Engineer: The binder covers a largely hydrophobic surface of helices, loops and a short stretch of strand on a bacterial branched-chain amino acid aminotransferase.

The target sequence is MPLAFATHARYYRNGAPVIVTATRRTPPESVSPRAKVSNKMNHFQAEFEAKAADPDAFALMLDTDGNIAESSGSDFLFISNGVLRIPQRRTHLTGVSLLTAVELAEKLGLETDEGAFTQFDLYQAEEAMLTASTYCLLPVVKVNGLAVGDGTPGPIVGRLLQAWSELVGVDIVDQAFKRA

The starting binder, a 75-residue minibinder, is SNLPEFFIEALDDVVEYGFLDYEGMINWIKAIFKILIKYNGDLLSDDEYKYVKKNVDERLKELRKLLKEEEALNN

The two are predicted to dock like this:
Amino acid sequence: MPLAFATHARYYRNGAPVIVTATRRTPPESVSPRAKVSNKMNHFQAEFEAKAADPDAFALMLDTDGNIAESSGSDFLFISNGVLRIPQRRTHLTGVSLLTAVELAEKLGLETDEGAFTQFDLYQAEEAMLTASTYCLLPVVKVNGLAVGDGTPGPIVGRLLQAWSELVGVDIVDQAFKRA
Amino acid sequence: SNLPEFFIEALDDVVEYGFLDYEGMINWIKAIFKILIKYNGDLLSDDEYKYVKKNVDERLKELRKLLKEEEALNN
Repeated sequence: MPLAFATHARYYRNGAPVIVTATRRTPPESVSPRAKVSNKMNHFQAEFEAKAADPDAFALMLDTDGNIAESSGSDFLFISNGVLRIPQRRTHLTGVSLLTAVELAEKLGLETDEGAFTQFDLYQAEEAMLTASTYCLLPVVKVNGLAVGDGTPGPIVGRLLQAWSELVGVDIVDQAFKRA
Repeated sequence: SNLPEFFIEALDDVVEYGFLDYEGMINWIKAIFKILIKYNGDLLSDDEYKYVKKNVDERLKELRKLLKEEEALNN
């Protein structure tokens, strides 16, 4: 589902809530148009479930092993012990927004760690965020109603947004407010 | 492979659903193409590379036209 511009502005300032859904990420199978339609239905089902619990929330799906997979239409990242944690992907294809977030994190001197993470890893997170080509990076401040960190956007996601704004030549947060 | 279609979907997301102005879209599309080639360039055949490049160039051309039209209206 596309994100409304006014909602974008609020999320940059206040952070977004996330609901870990019972809907699991179905394994991607092929390059066929049918596989793409099935992936959209999977994301829609997860998003519908999340919105039923919290109308402001994005869905976060687990894979069939119970590890954090992805949000609907985006990737999920978190900070714990000062390290950027990157949930492993079921496919070899990594989205360009995730690759950009990782490159910017490395430019800022952040240690990165790609691996299998569970919901319990999230409850110890200092910061969390979503990344997608459409909005670049959004802070996440709540998971299943429980605050991440102090429940406000943290400094690391802020530095990444600033670095991303430099990359694209426009202040991403200010742009979102102008278009709101 | 599905890499070209996966990437082109990201291009369309930026243009159709993104929040950036035309200049930001241009810069972001240029950046994600460089990122694609840096990390996944080895996964593209010569024909797949040409196809992706053509799609990037087409969108940049359209966005530059739109940016020029917008600038003309503001002058």

How does it sit there?

Analyst: Two helices and their connecting loop form the interface, with binder W28 nestled among target S97, T100, W164, L167 and V168. All structures and binding effects here are computed, not measured.

Engineer: The first candidate is Y17E/I35Q/L43V. Binder Y17 grazes target T134, I35 rests on target L99, and L43 has no lasting contact. How does it compare with the start?

Analyst: It is predicted to bind far worse, and no reliable pose emerges. Putting polar glutamine against a leucine may contribute, but the three changes can't be separated.

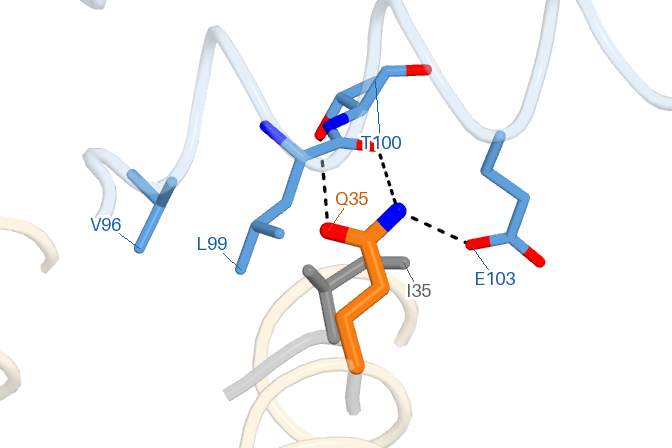
I35Q near target V96, L99, T100 and E103, with the old side chain gray, the new one orange and target residues blue. Here and below, any dashes link polar atoms that lie close in one sampled model; the discussion ignores those that don't recur across predictions.

Engineer: Next is N2M/F6Y/V14I. In the first helix, N2 touches target V31, F6 lies along target L93, T94 and G95, and V14 meets target S133. Could this weaken the interaction?

Analyst: Unlikely; it is predicted to strengthen it greatly, and this becomes the current lead. M2 and I14 keep the same partners, while Y6 keeps target L93. Extra nonpolar surface at positions 2 and 14 may fit more snugly, though no single change can take the credit.

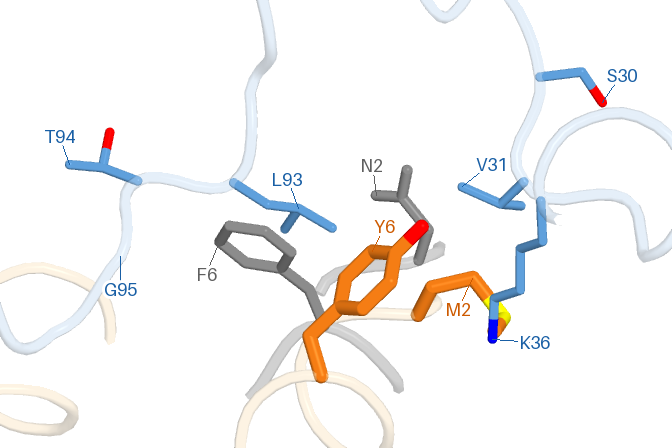
F6Y and N2M beside target V31, K36, L93, T94 and G95.

Engineer: Binder Y6 now leans on target L93. Tell me what Y6H does to affinity.

Analyst: It lowers the predicted affinity. H6 only brushes target T94, and binder M2 loses target V31. A polar imidazole may suit this leucine-lined spot poorly.

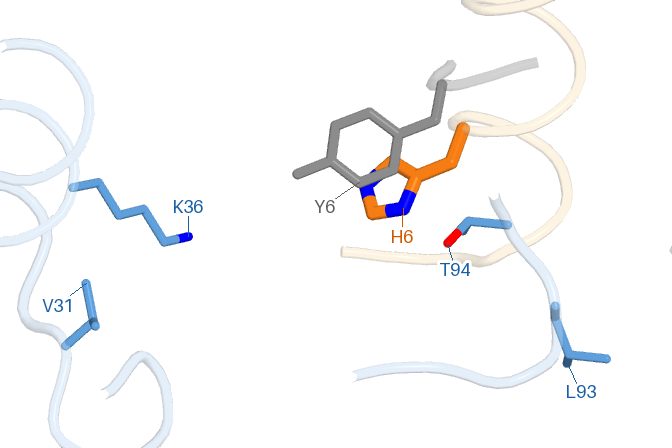
Y6H with target V31, K36, L93 and T94.

Engineer: Binder A10 skims target S133, and D21, in the loop, hydrogen-bonds to target Q175. Following A10V/D21N, how does binding compare with the current lead?

Analyst: It is modelled as better, so both changes carry forward. V10 lightly touches target V96 and S133, N21 still bonds to target Q175, and binder Y6 gains a hydrogen bond to the backbone of target V96. Removing a charge while keeping a polar group may help, but neither change is isolated.

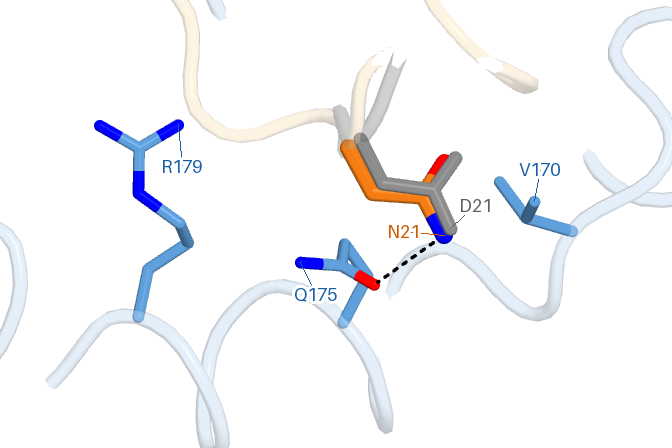
D21N near target V170, Q175 and R179.

Engineer: In the second helix, A31 sits against target L167 and K38 forms a salt bridge with target E103. Could A31P/K38L weaken binding?

Analyst: Yes, a large loss is predicted. P31 still reaches target L167, but L38 cannot form the salt bridge. Proline also lacks the backbone NH a helix needs, so either change could be responsible.

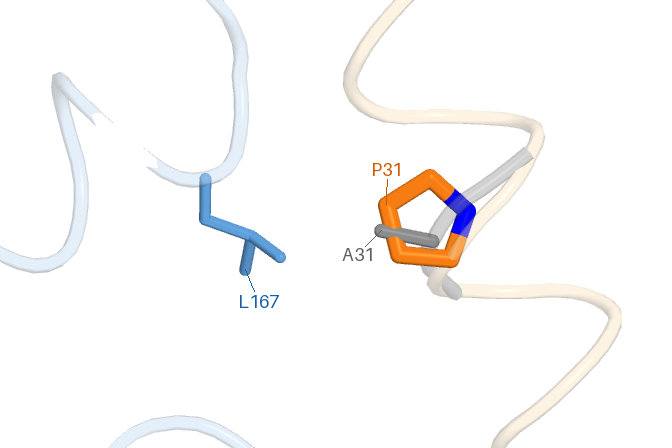
A31P beside target L167.

Engineer: What does Y6V do to affinity, given that binder Y6 bonds to the backbone of target V96?

Analyst: It leaves predicted affinity about unchanged, and the current lead stays. V6 loses that bond and just grazes target L93 and T94. Neither the ring nor its hydroxyl seems essential, although the contacts don't fully explain why valine fares better than histidine.

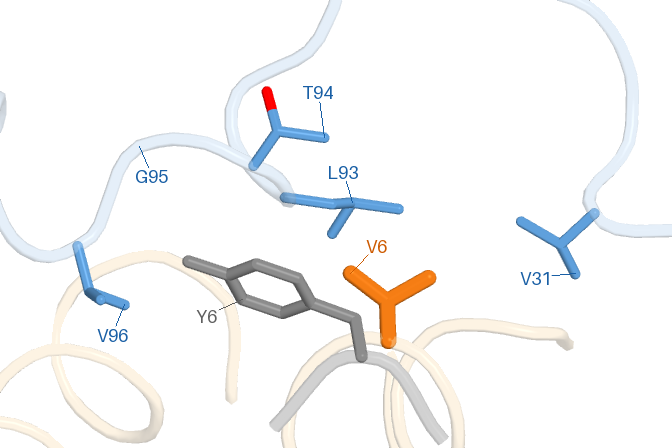
Y6V among target V31 and L93 through V96.

Engineer: Loop residue F19 touches target F5, Y12, T134, Y135, C136, I172 and A176. How does F19I compare with the current lead?

Analyst: It is expected to bind better and becomes the current lead. I19 contacts target L3, F5, Y135 and A176, while its backbone hydrogen-bonds to target T134, Q175 and R179. The smaller side chain probably lets the loop settle into those bonds while still supplying hydrophobic contact.

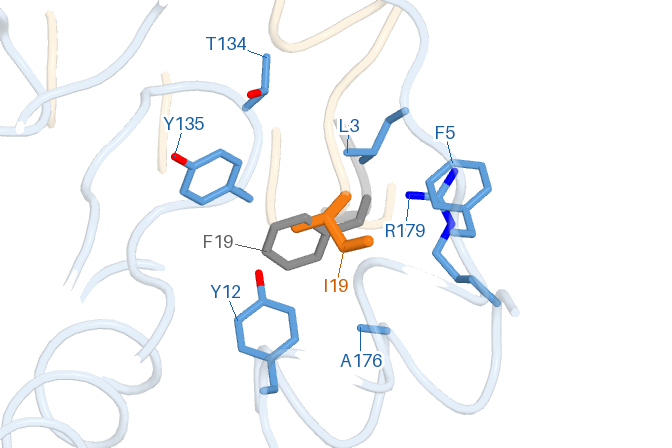
F19I amid target L3, F5, Y12, T134, Y135, A176 and R179.

Engineer: Next door, L20 rests on target I172, and its backbone bonds to target R179. Could L20F weaken the interaction?

Analyst: Yes, the prediction is weaker binding. F20 keeps both partners and adds target C136, V168 and V170, but binder I19 loses its backbone bonds to target Q175 and R179. The ring may gain its contacts by pushing the loop out of place.

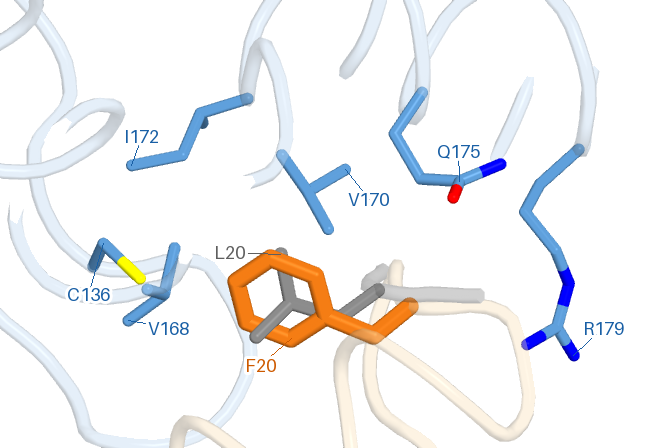
L20F with target C136, V168, V170, I172, Q175 and R179.

Engineer: Binder Y17 now touches target M1 and P2, G18 bonds through its backbone to target R179, and I19 has the contacts you described. Tell me what Y17S/G18L/I19K does to affinity.

Analyst: It lowers it sharply in the prediction. S17 shifts to target T134, L18 meets target F5, and K19 holds no stable contact. Lysine is plausibly a poor match for that hydrophobic pocket, and losing glycine may also restrict the turn.

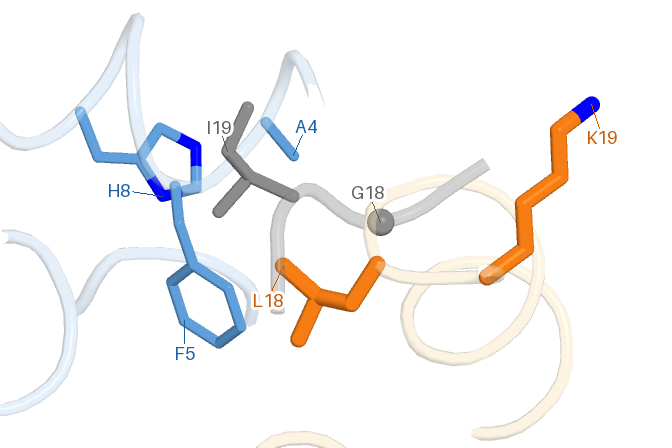
I19K and G18L near target A4, F5 and H8, with the old binder superposed on the new pose.

Engineer: Binder V10 lies lightly against target V96 and S133. Following V10S, how does binding compare?

Analyst: Predicted binding is comparable, so valine stays. S10 grazes only target S133, and binder Y6 again loses its bond to target V96. Position 10 appears to contribute little directly.

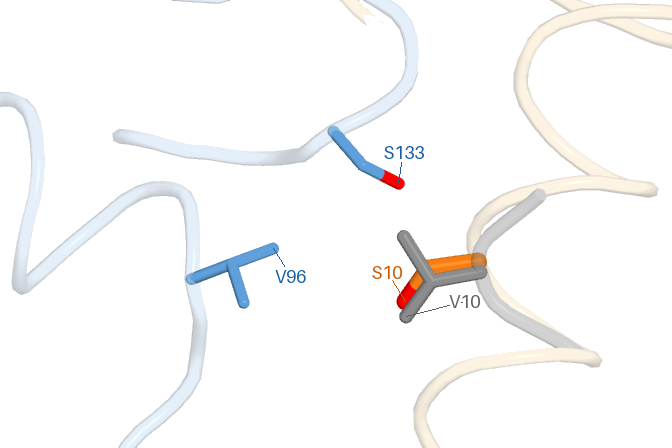
V10S beside target V96 and S133.

Engineer: Could Y17M/L20A weaken things? Binder Y17 covers target M1 and P2, while L20 meets target I172 and R179.

Analyst: Yes, and the predicted drop is large. M17 moves to target T134, A20 keeps only a backbone bond, now to target Q175, and binder I19 loses its bonds to target T134 and R179. Alanine may be too small to seat the loop, though methionine could share the blame.

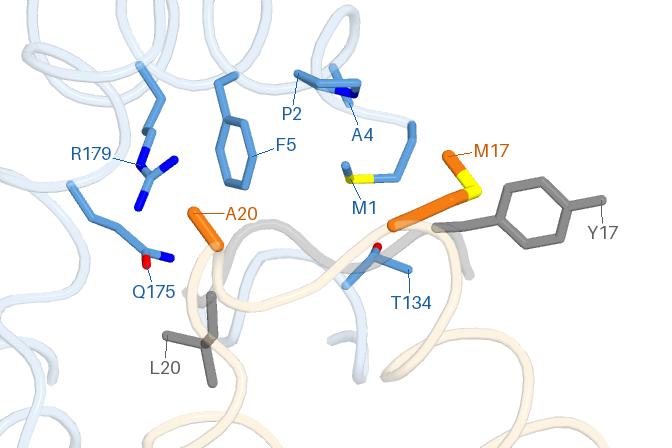
L20A and Y17M near target M1, P2, F5, T134, Q175 and R179.

Engineer: Binder I14 touches target S133, I19 sits by target F5 and Y135, and I32 meets target V96. What does I14P/I19T/I32V do to affinity?

Analyst: Computed affinity falls steeply. V32 keeps its partner, but P14 hardly reaches target S133, and T19 bonds to target T134 and Q175 while giving up its hydrophobic partners. Both a helix-distorting proline and a more polar position 19 are plausible causes.

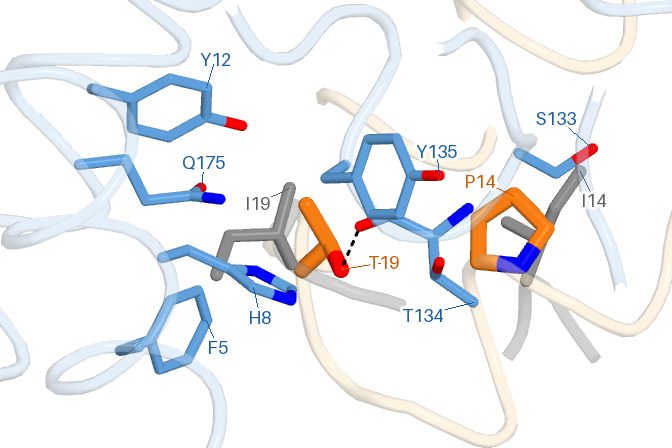
I19T and I14P with target F5, Y12, S133, T134, Y135 and Q175.

Engineer: G24, early in the second helix, makes only faint contact with target V168 and V170. How does G24N compare with the current lead?

Analyst: It is predicted to bind far worse, with no trustworthy pose. The helix probably passes so close to the target here that asparagine has no room. A residue with few contacts can still matter through its small size.

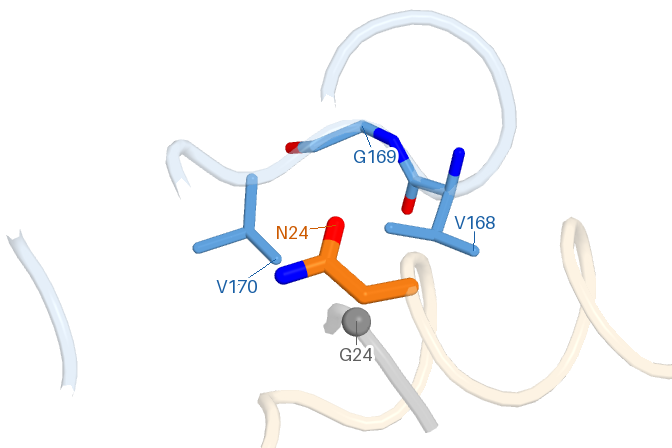
G24N beside target V168, G169 and V170.

Engineer: Now Y17H/L20Y/K38R. The old residues touch, respectively, target M1 and P2, target I172 and R179, and target E103. Could this weaken binding?

Analyst: Yes, the modelled loss is severe. R38 keeps the salt bridge, but H17 only skims target T134. Y20 turns toward target T134 and C136 and bonds to the backbone of target S133, while binder I19 loses target A176 and R179. That points to a displaced loop, without singling out one change.

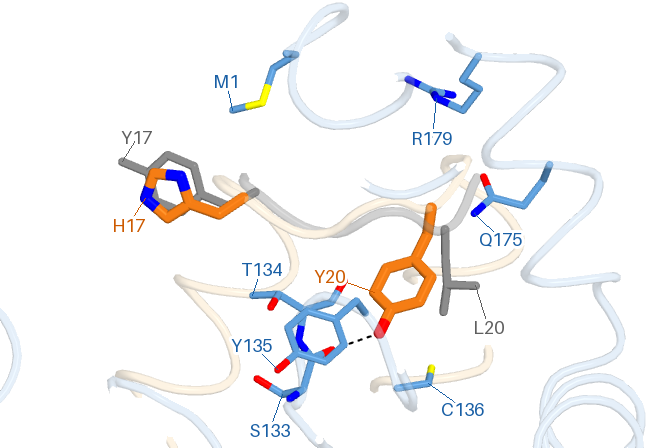
L20Y and Y17H near target M1, S133 through C136, Q175 and R179.

Engineer: Besides L20 on target I172, the binder has E23 on target V170, and Y39 against target L99 and hydrogen-bonded to target E103. Tell me what L20D/E23R/Y39W does to affinity.

Analyst: It greatly lowers predicted affinity. D20 forms a salt bridge with target R179 but leaves target I172, R23 finds no regular partner, and W39 keeps only target L99. Binder I19 also loses its bond to target T134. The new charge pair apparently cannot offset these losses.

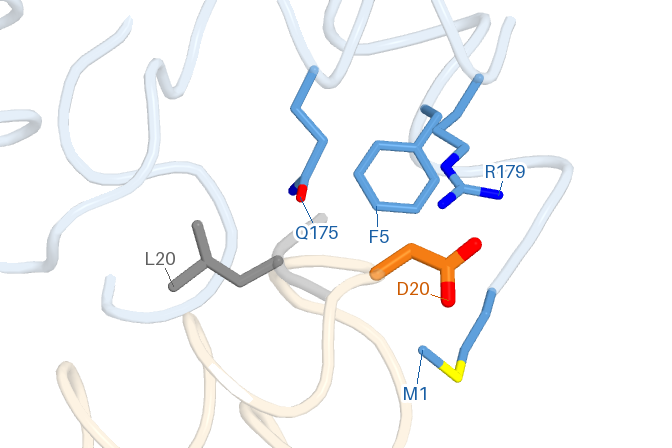
L20D near target M1, F5, Q175 and R179, with the old binder overlaid on the new pose.

Engineer: Binder N27 touches target V168 and bonds to its backbone, while I35 lies on target L99. Following N27I/I35W, how does binding compare?

Analyst: It is expected to be worse. I27 keeps the contact but cannot make the hydrogen bond, W35 reaches target T100 and E103 instead, and binder W28 loses its bond to the backbone of target S133. Lost polar bonds or added bulk could each explain it.

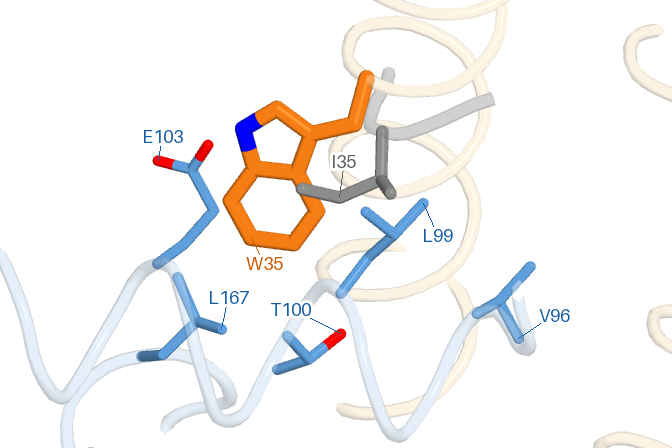
I35W among target V96, L99, T100, E103 and L167.

Engineer: Could L20Q/E23V weaken the interaction? It replaces the residues resting on target I172 and V170.

Analyst: Yes, by a wide predicted margin. Q20 swings to target L3 and F5, V23 merely grazes target V168, and binder I19 loses target F5 and its bond to target T134. As with the other replacements for leucine, the loop seems to sit differently, though valine may contribute too.

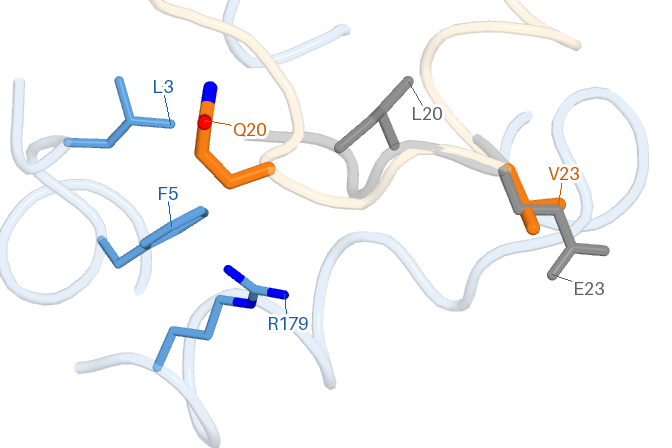
L20Q and E23V with target L3, F5 and R179, the old binder superposed on the new pose.

Engineer: Binder E5 brushes target K36, and Y17 lies over target M1 and P2. What does E5S/Y17F do to affinity?

Analyst: Predicted affinity is essentially unchanged, so the current lead stays. S5 makes no persistent contact, and F17 still touches target P2. The glutamate and the tyrosine hydroxyl both look dispensable.

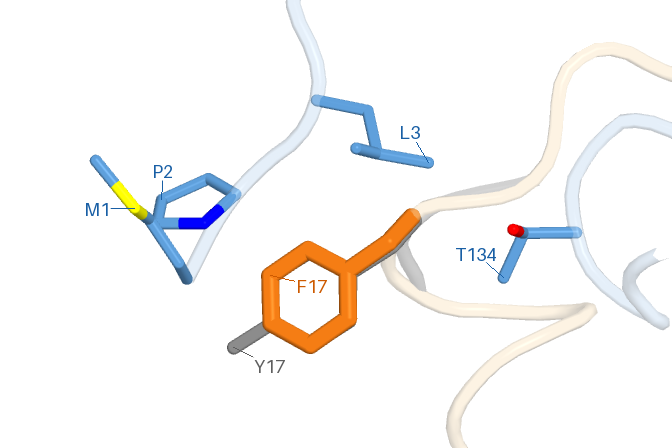
Y17F beside target M1, P2, L3 and T134.

Engineer: Which design is best overall?

Analyst: The one carrying N2M/F6Y/A10V/V14I/F19I/D21N, which has a confidently modelled interface and is predicted to bind far better than the start.

Its sequence is SMLPEYFIEVLDDIVEYGILNYEGMINWIKAIFKILIKYNGDLLSDDEYKYVKKNVDERLKELRKLLKEEEALNN

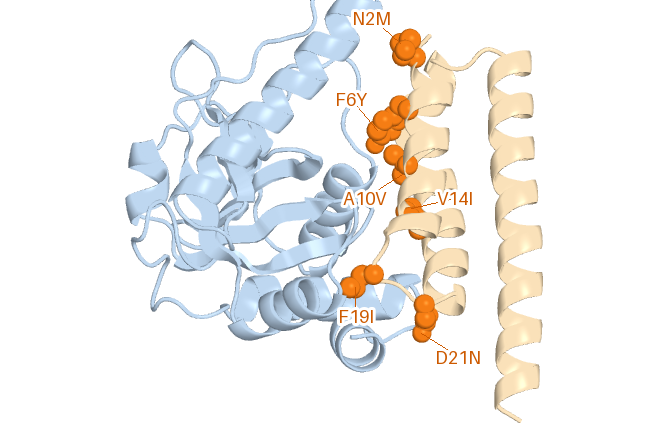
The final complex, with the target pale blue, the binder pale orange and side chains that differ from the start as orange spheres.

Engineer: So what does this target want from a binder?

Analyst: The predictions favor a loop with medium-sized hydrophobic side chains, binder I19 and L20, whose backbone bonds to target T134, Q175 and R179. Phenylalanine is less favorable at either position, and candidates with polar or charged residues there fare much worse, always alongside other changes.

On the second helix, they favor glycine at binder position 24. The best design also keeps N27 bonded to target V168, nonpolar A31, I32 and I35 against target L167, V96 and L99, and K38 and Y39 by target E103, though none is varied alone. Binder W28 fills a broad pocket but is never changed.

On the first helix, they favor M2, Y6 and I14 as a group. Position 6 tolerates valine, position 10 serine, and position 17 apparently either tyrosine or phenylalanine. They argue against histidine at 6, probably against proline within the helices, and against bulk that adds contacts at the expense of the loop's backbone hydrogen bonds.